Student: The target is a SPOR domain-containing protein from Bacillales.

Target sequence: MIIIDAGHGGKDPGAMAEGVKEKDWNLEVSLHQYEFLKKLGIPCKLTRKTDIDLSPDKRSELVRSSGATVCLSNHFNAGGGSGAEVIHSKYATTAFAKSTADALKKIMPVRRVFSREGANGKDYYYMHRLTGQVETLIIEYGFLDSAVDRKKLNVRSYRFQLAEEAALAAVRYTKGNLTSSVYFVQSGAYKEKSRAEQLCEELKKKGYDAFVKQEG

Starting binder: MRDDDGESDDDLSPDEQIEKFLRAFVEGLPYFFTNLSRQLKNGVITPEQAEEEVEEFLERQLKKLRKYIAKR

Predicted complex (target, then binder):
Amino acid sequence: MIIIDAGHGGKDPGAMAEGVKEKDWNLEVSLHQYEFLKKLGIPCKLTRKTDIDLSPDKRSELVRSSGATVCLSNHFNAGGGSGAEVIHSKYATTAFAKSTADALKKIMPVRRVFSREGANGKDYYYMHRLTGQVETLIIEYGFLDSAVDRKKLNVRSYRFQLAEEAALAAVRYTKGNLTSSVYFVQSGAYKEKSRAEQLCEELKKKGYDAFVKQEG
Amino acid sequence: MRDDDGESDDDLSPDEQIEKFLRAFVEGLPYFFTNLSRQLKNGVITPEQAEEEVEEFLERQLKKLRKYIAKR
């Protein structure tokens, strides 16, 4: 089971740049990630489904008590850099963070995979310190104040692709050698995107769940 | 993202930092090895990869300890 955490919320906007509040993009990608995993039959939860305040104590308690194996804490960065970051506990193995970074690298540069020590030899971030047995990643899907990142991040479907890659990495990490599989029904294959989009819209109008995926 | 505890090492002597680091290291071992054992049981990693994870973990901790000692 995967718990999804939309960072910040309510009175805490997170980073702000170019007319965007981080909390809003965090929520949007987290809601998408939740629906994506549900459609795949993967048990998952959210720390918040709306724009509410979540104190560090309440947020970490929701994760700690969730019954989840892992947590994806979704964020967008600021401060003059570019590229994604994946942050793990200093007490975690590196496998989850590295495999998540590898998944993100398919569509966005990953600038760092790291842990950060805070006071008293403990993790700097409360999402690592206070989430108990739940292995938590903090994922920064790029910089809100980077012109380079914003060219792609401004596209909503691009942000959703990033969230989907992180979710799939979490599924692979938690399922291991289990016999469970995710099955897709492929309804068509086209060289031109517009033709795939046309079929997708026709299927949606008929009440089917459908999406376009680019291969290669 | 800010540490919500508000605690800082700024007020600690180097010897106090070493003691707290060693204490935190011991407290983190169950988390590390419980997760490592789960990964092995579930076939997420091989025993060779588990060895690499242990080596890398210990090297990170030792490197940090050496930095605290150097502050003395």
């Amino acid at each position: 089971m995967i718990i999804i955490d939309a960072g910040h919320g309510g009175k805490d906007p997170g980073a702000m740049a170019e007319g965007v509040k981080e909390k809003d993009w965090n929520l949007e990608v987290s809601l998408h990630q939740y629906e994506f995993l549900k459609k795949l039959g993967i048990p998952c939860k959210l720390t918040r489904k709306t724009d509410i305040d979540l104190s560090p104590d309440k947020r970490s308690e929701l994760v700690r008590s969730s019954g989840a194996t892992v947590c994806l804490s979704n964020h967008f960065n600021a401060g003059g850099g570019s590229g994604a970051e994946v942050i793990h506990s200093k007490y975690a193995t590196t496998a989850f963070a590295k495999s998540t970074a590898d998944a993100l690298k398919k569509i966005m540069p990953v600038r760092r995979v790291f842990s950060r020590e805070g006071a008293n030899g403990k993790d700097y971030y409360y999402m690592h310190r206070l989430t108990g047995q739940v292995e938590t990643l903090i994922i920064e899907y790029g910089f809100l104040d980077s012109a380079v990142d914003r060219k792609k991040l401004n596209v909503r479907s691009y942000r959703f692709q990033l969230a989907e890659e992180a979710a799939l990495a979490a599924v692979r990490y938690t399922k291991g050698n289990l016999t469970s599989s995710v099955y897709f029904v492929q309804s068509g294959a086209y060289k031109e995107k517009s033709r795939a989009e046309q079929l997708c819209e026709e299927l949606k109008k008929k009440g089917y769940d459908a999406f376009v995926k680019q291969e290669g | 993202m800010r540490d919500d505890d508000g605690e800082s090492d700024d007020d600690l002597s180097p010897d106090e930092q070493i003691e707290k680091f060693l204490r935190a290291f011991v407290e983190g071992l169950p988390y590390f090895f419980t997760n490592l054992s789960r990964q092995l049981k579930n076939g997420v990693i091989t025993p060779e990869q588990a060895e690499e994870e242990v080596e890398e973990f210990l090297e990170r901790q030792l490197k940090k300890l050496r930095k605290y000692i150097a502050k003395r």

Nothing here is measured: all structures and outcomes are computed predictions.

What do the binder replacements M1I and V44E do?

Tutor: They are expected to reduce affinity sharply. M1 lies against the target's H75, Y125 and I138, and V44 against its Y173, but the mutant cannot be placed reliably. A charge may suit that aromatic neighbor poorly, though either replacement could be responsible.

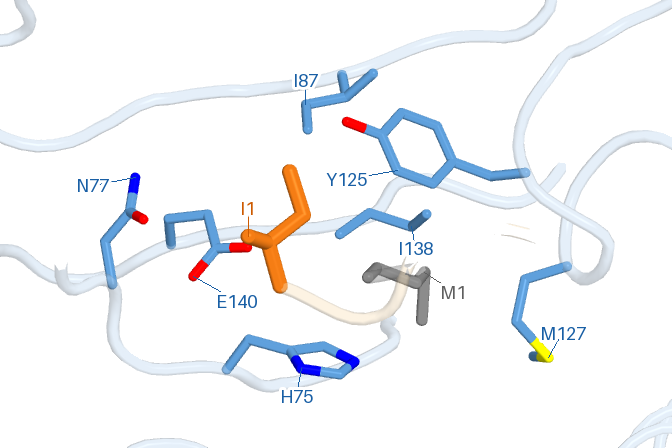
M1I near target H75, Y125 and I138, with the old side chain gray, the new one orange and target residues blue. Dashes in these pictures mark polar contacts in a single prediction; the text counts only contacts that most of the models share.

Student: What about D3K with E27D?

Tutor: Predicted affinity hardly changes. Loop residue D3 touches target Y124 and forms a salt bridge with R129, while E27 in helix 1 only grazes target K122. Neither new residue keeps a stable contact, so that bridge seems dispensable. The starting design stays.

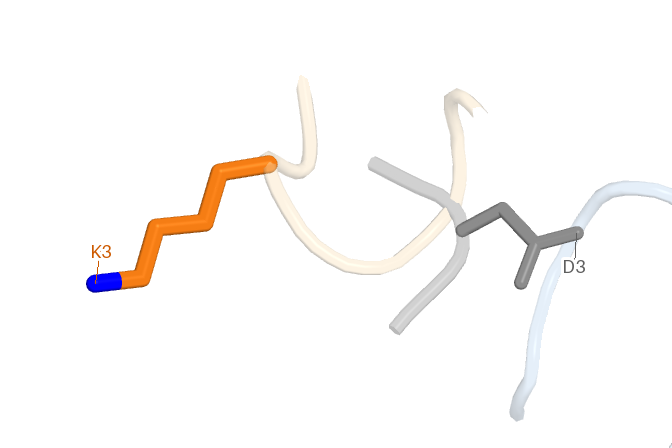
D3K, with the old binder laid onto the new pose and no target residue close enough to draw.

Student: And R2S with D3Q?

Tutor: The predicted effect is neutral, so neither is kept. Position 2 skims the target either way. Q3 still meets target Y124 but lacks the bridge to R129, again suggesting that this charge is optional.

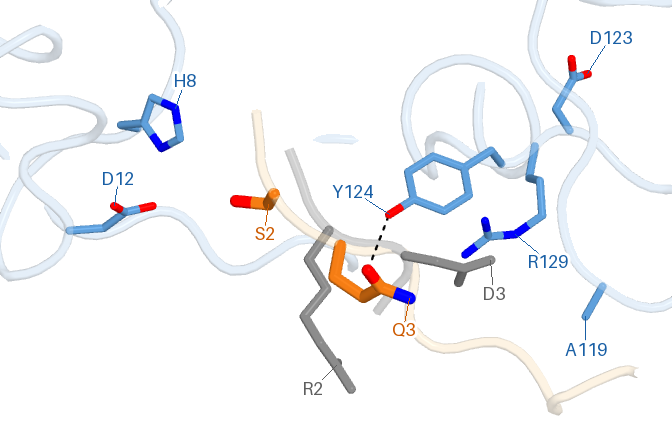
R2S and D3Q near target H8, Y124 and R129.

Student: How do N42D and F57L fare?

Tutor: The mutant is about as likely to bind, by the model, and is set aside. N42's backbone hydrogen bond with target N177 gives way to faint contact with T174 and K175. In helix 2, L57 loses phenylalanine's contact with target Y91 and just brushes K90.

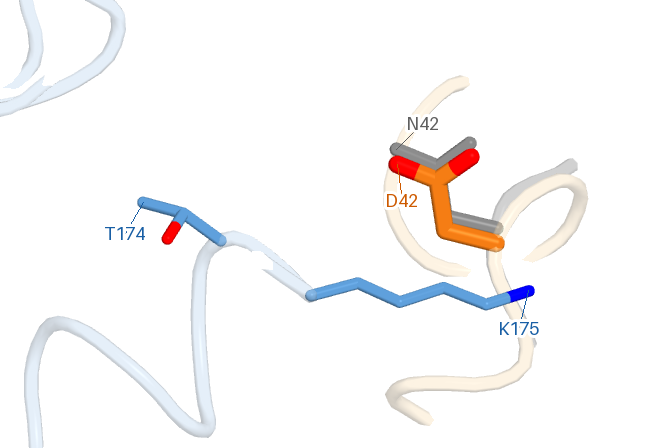
N42D beside target T174 and K175.

Student: What happens with E53K alone?

Tutor: It is a far poorer predicted binder. From helix 2, E53 rests on the target's T93 and T94, hydrogen bonding to T94's side chain and the backbone of T94 and A95. With lysine, no dependable pose emerges. Its positive charge probably suits this helix start poorly, with backbone NH groups and target K98 nearby.

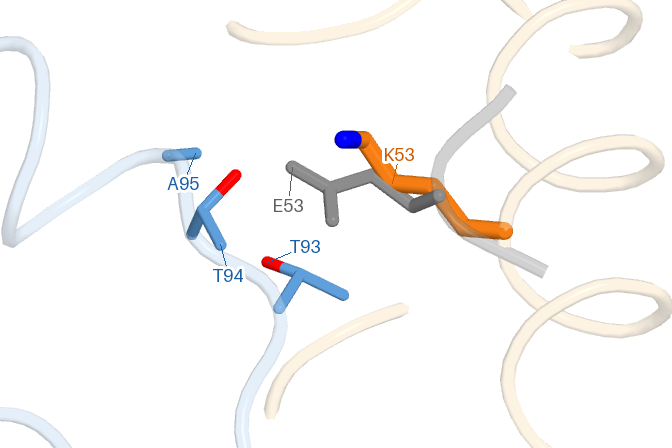
E53K beside target T93, T94 and A95.

Student: What about R23E and G28N in helix 1?

Tutor: The pair is expected to enhance affinity, giving the best design so far. Position 23 has no lasting target contact either way. N28 fills space against target Y91, which glycine scarcely reaches, although binder A24 and F32 lose contacts with that tyrosine. The added side chain may help, but the credit cannot be divided.

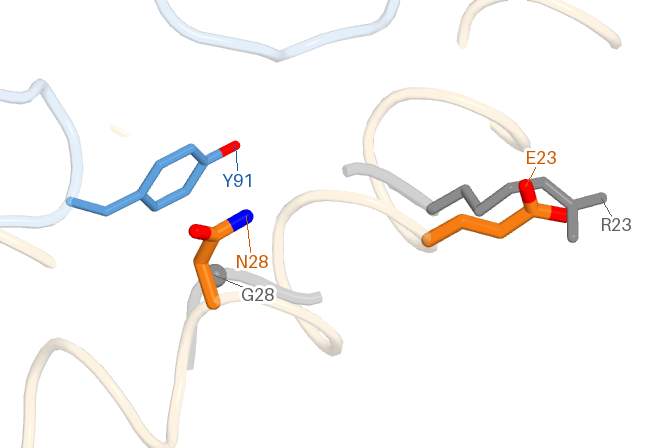
R23E and G28N, with target Y91.

Student: On that design, what do N35Q and K64D do?

Tutor: The predicted effect is positive, and both carry forward. N35 only skims target Q133 and E135; the longer Q35 reaches A92 and hydrogen bonds to T93's backbone and side chain. D64 trades lysine's salt bridge with target E117 for one with K90, despite the like charge of E117. Binder Q61 also engages target K90 and Y91. Either replacement could drive the gain.

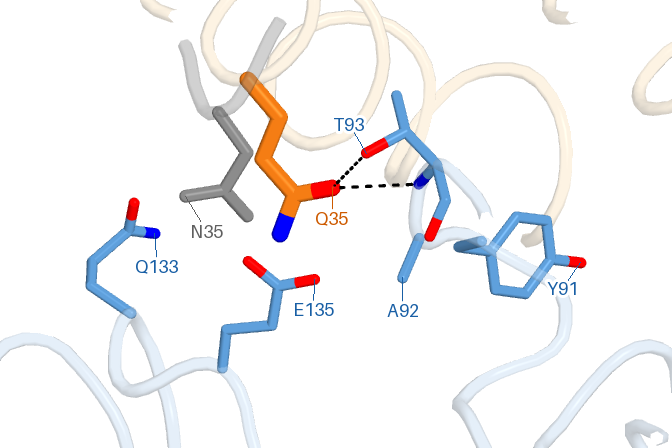
N35Q among target A92, T93, Q133 and E135.

Student: And F25L with N28F?

Tutor: Expected affinity is about level, so neither is adopted. L25 sits closer against target Y91, and F28 touches both Y91 and K122. Binder Y31 meanwhile leaves target Y91 and A92, so the gains and losses may cancel.

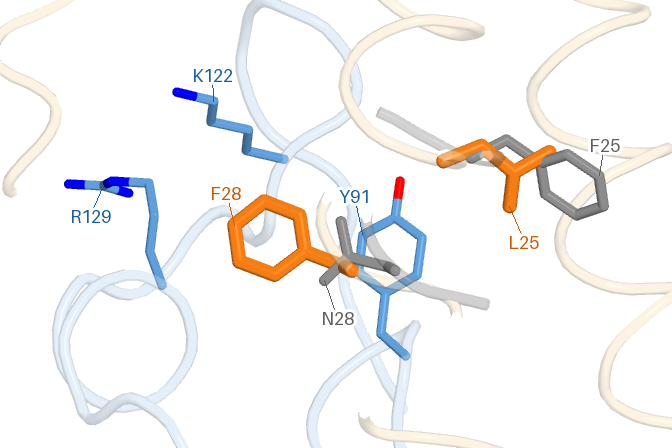
F25L and N28F near target Y91 and K122.

Student: What follows from F21H and E56W?

Tutor: This mutant is expected to be a weaker binder and is dropped. Position 21 remains marginal. W56 leans on target H88 and T94 but gives up E56's salt bridge with K98, and binder Q61 loses its hydrogen bond to target K90. Added bulk may not repay those polar losses, though H21 could contribute.

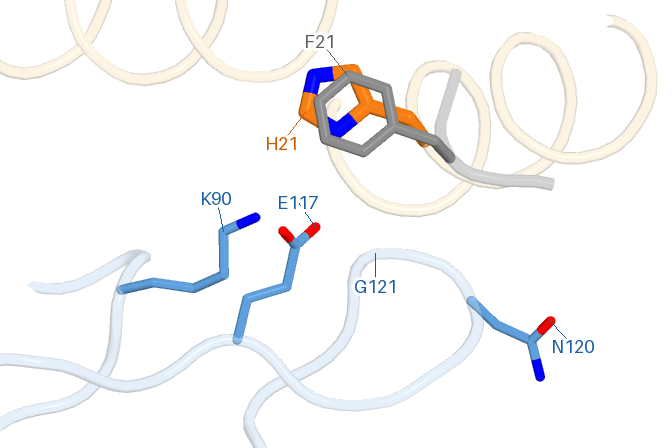
F21H near target K90, E117, N120 and G121.

Student: What about K20E?

Tutor: It makes no real difference to predicted affinity, and K20 stays. Both residues lie against target N120, and glutamate adds a hydrogen bond. Binder D9 loses contact with target A119, perhaps offsetting that.

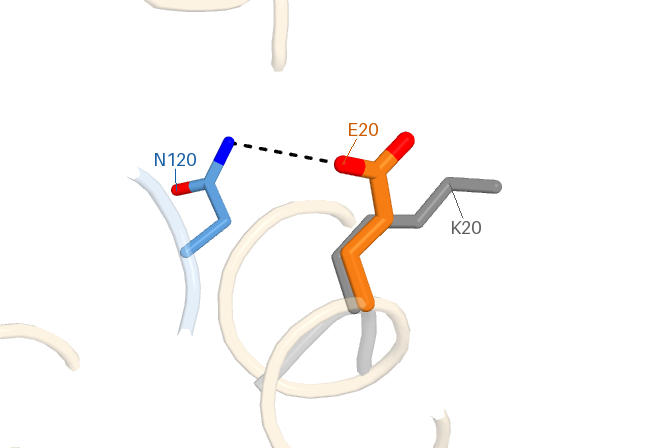
K20E beside target N120.

Student: And D5E with F21E?

Tutor: The predicted effect is again negligible, and neither is retained. E5 loses aspartate's salt bridge with target R129. E21, unlike the loosely engaged phenylalanine, bridges to target K90, but also approaches the acidic E117, so attraction and repulsion may balance.

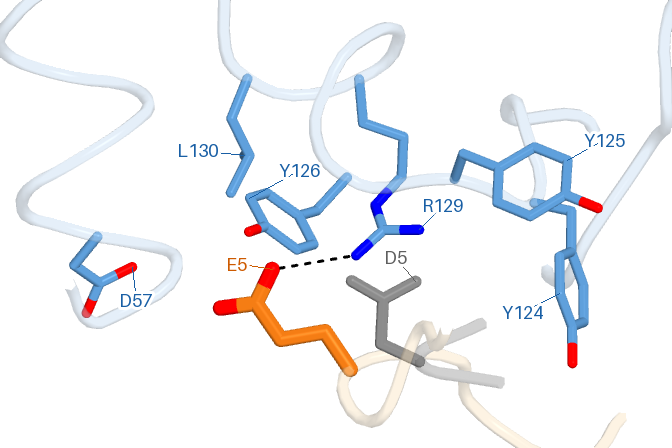
D5E near target Y126 and R129.

Student: How do A24F and E56K fare?

Tutor: The mutant is much less likely to bind, by the model, and is discarded. A24 fits against target G121, whereas the bulky F24 meets Y91 and K122. K56 replaces the bridge to target K98 with a like-charge encounter, and binder Q35 loses a hydrogen bond to target T93. Repulsion is a plausible cause, but crowding by F24 is possible too.

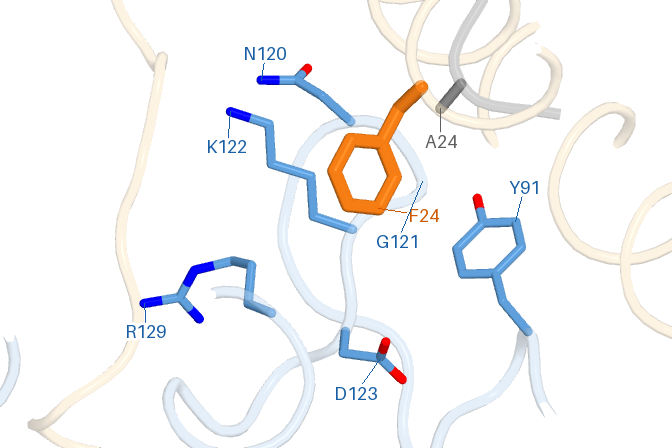
A24F near target Y91, G121 and K122.

Student: What does E53Y do?

Tutor: It is a comparable predicted binder, so E53 remains. Tyrosine covers target T93, T94 and A95 without glutamate's hydrogen bonds, and binder Q35 loses its bonds to T93. Ring packing may compensate, which suggests that lysine's problem here goes beyond lost hydrogen bonds.

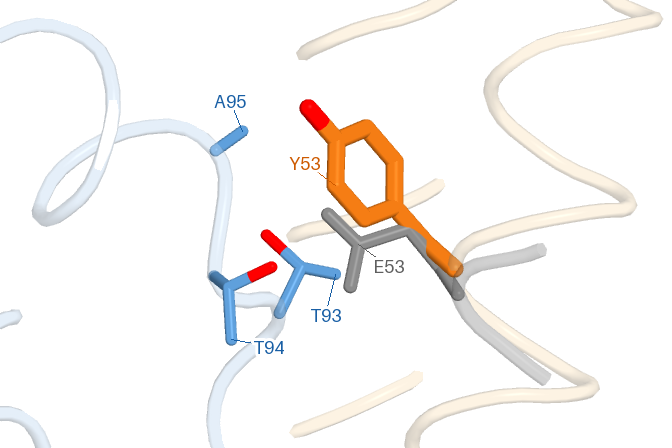
E53Y beside target T93, T94 and A95.

Student: And Q39N in helix 1?

Tutor: It is expected to be a stronger binder and becomes the best design so far. The shorter amide keeps the hydrogen bonds to target T93 and Y173 and still rests on Y173. It no longer presses against T93, while binder Q35 now does, so the two amides may fit together better.

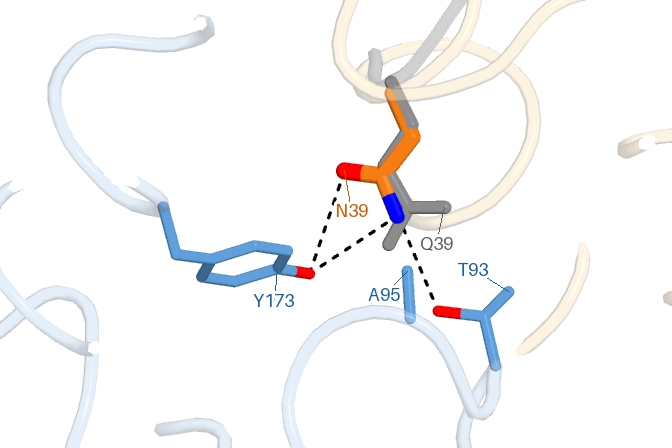
Q39N near target T93, A95 and Y173.

Student: What about adding D5N and F57L?

Tutor: Together they are expected to enhance affinity, and both are kept. L57 preserves contact with target Y91, while N5 eases away from R129. The binder's opening loop shifts: D4 forms a backbone hydrogen bond with target Y124, D3 meets R129, and M1 leaves H75, Y125 and I138 for E117. F57L's earlier pairing was neutral, so the loop shift may matter more, though neither replacement is isolated.

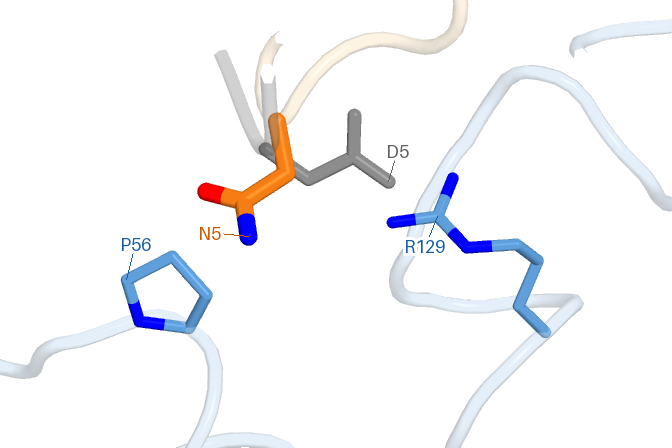
D5N near target P56 and R129.

Student: And K20S with R60L?

Tutor: The predicted effect is negative, so both are dropped. S20 still touches target N120. R60, in helix 2, rests on target H88 and hydrogen bonds to the backbone of K90 and A92; leucine merely lies against K90. The binder's loop also slips back, losing D4's backbone bond. Losing arginine's hydrogen bonds is a likely cause, though S20 may share it.

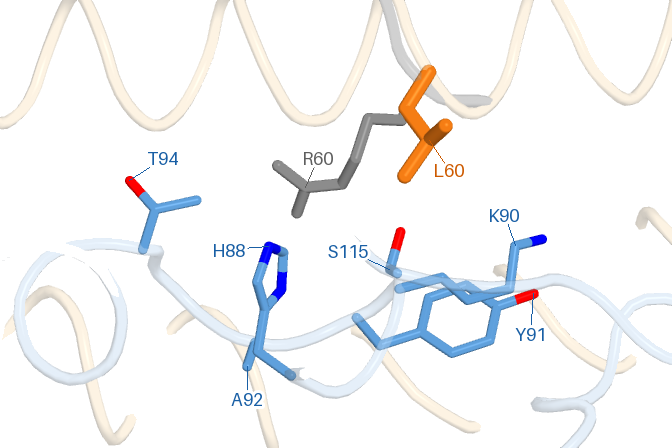
R60L near target H88, K90 and A92.

Student: Which design is best overall?

Tutor: The one carrying D5N, R23E, G28N, N35Q, Q39N, F57L and K64D. It is a far better predicted binder than the start, with a confidently modelled interface.

Final sequence: MRDDNGESDDDLSPDEQIEKFLEAFVENLPYFFTQLSRNLKNGVITPEQAEEEVEELLERQLKDLRKYIAKR

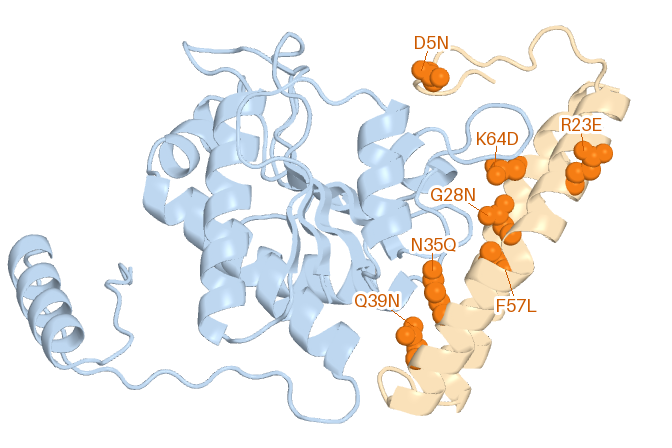
The final complex, with the target pale blue, the binder pale orange and side chains that differ from the start as orange spheres.

Student: What does this target want from a binder?

Tutor: The predictions favor close coverage of the target's K90 to A95 stretch. Binder F25, Y31, F32, L36 and L57 supply nonpolar surface around target Y91 to T93, joined by the small amide N28. Amides at binder 35 and 39 hydrogen bond to target T93, with the shorter asparagine preferred at 39, where it also reaches Y173.

On helix 2, the favored design has arginine at 60 for the target's backbone, acids at 56 and 64 for target K98 and K90, and glutamate at 53, where tyrosine is tolerated. Binder positions 2 and 3 seem forgiving.

The clearest thing to avoid is lysine at binder 53. Paired replacements also argue, less certainly, against removing E56 or R60, adding bulk at 24, or combining isoleucine at 1 with a charge at 44.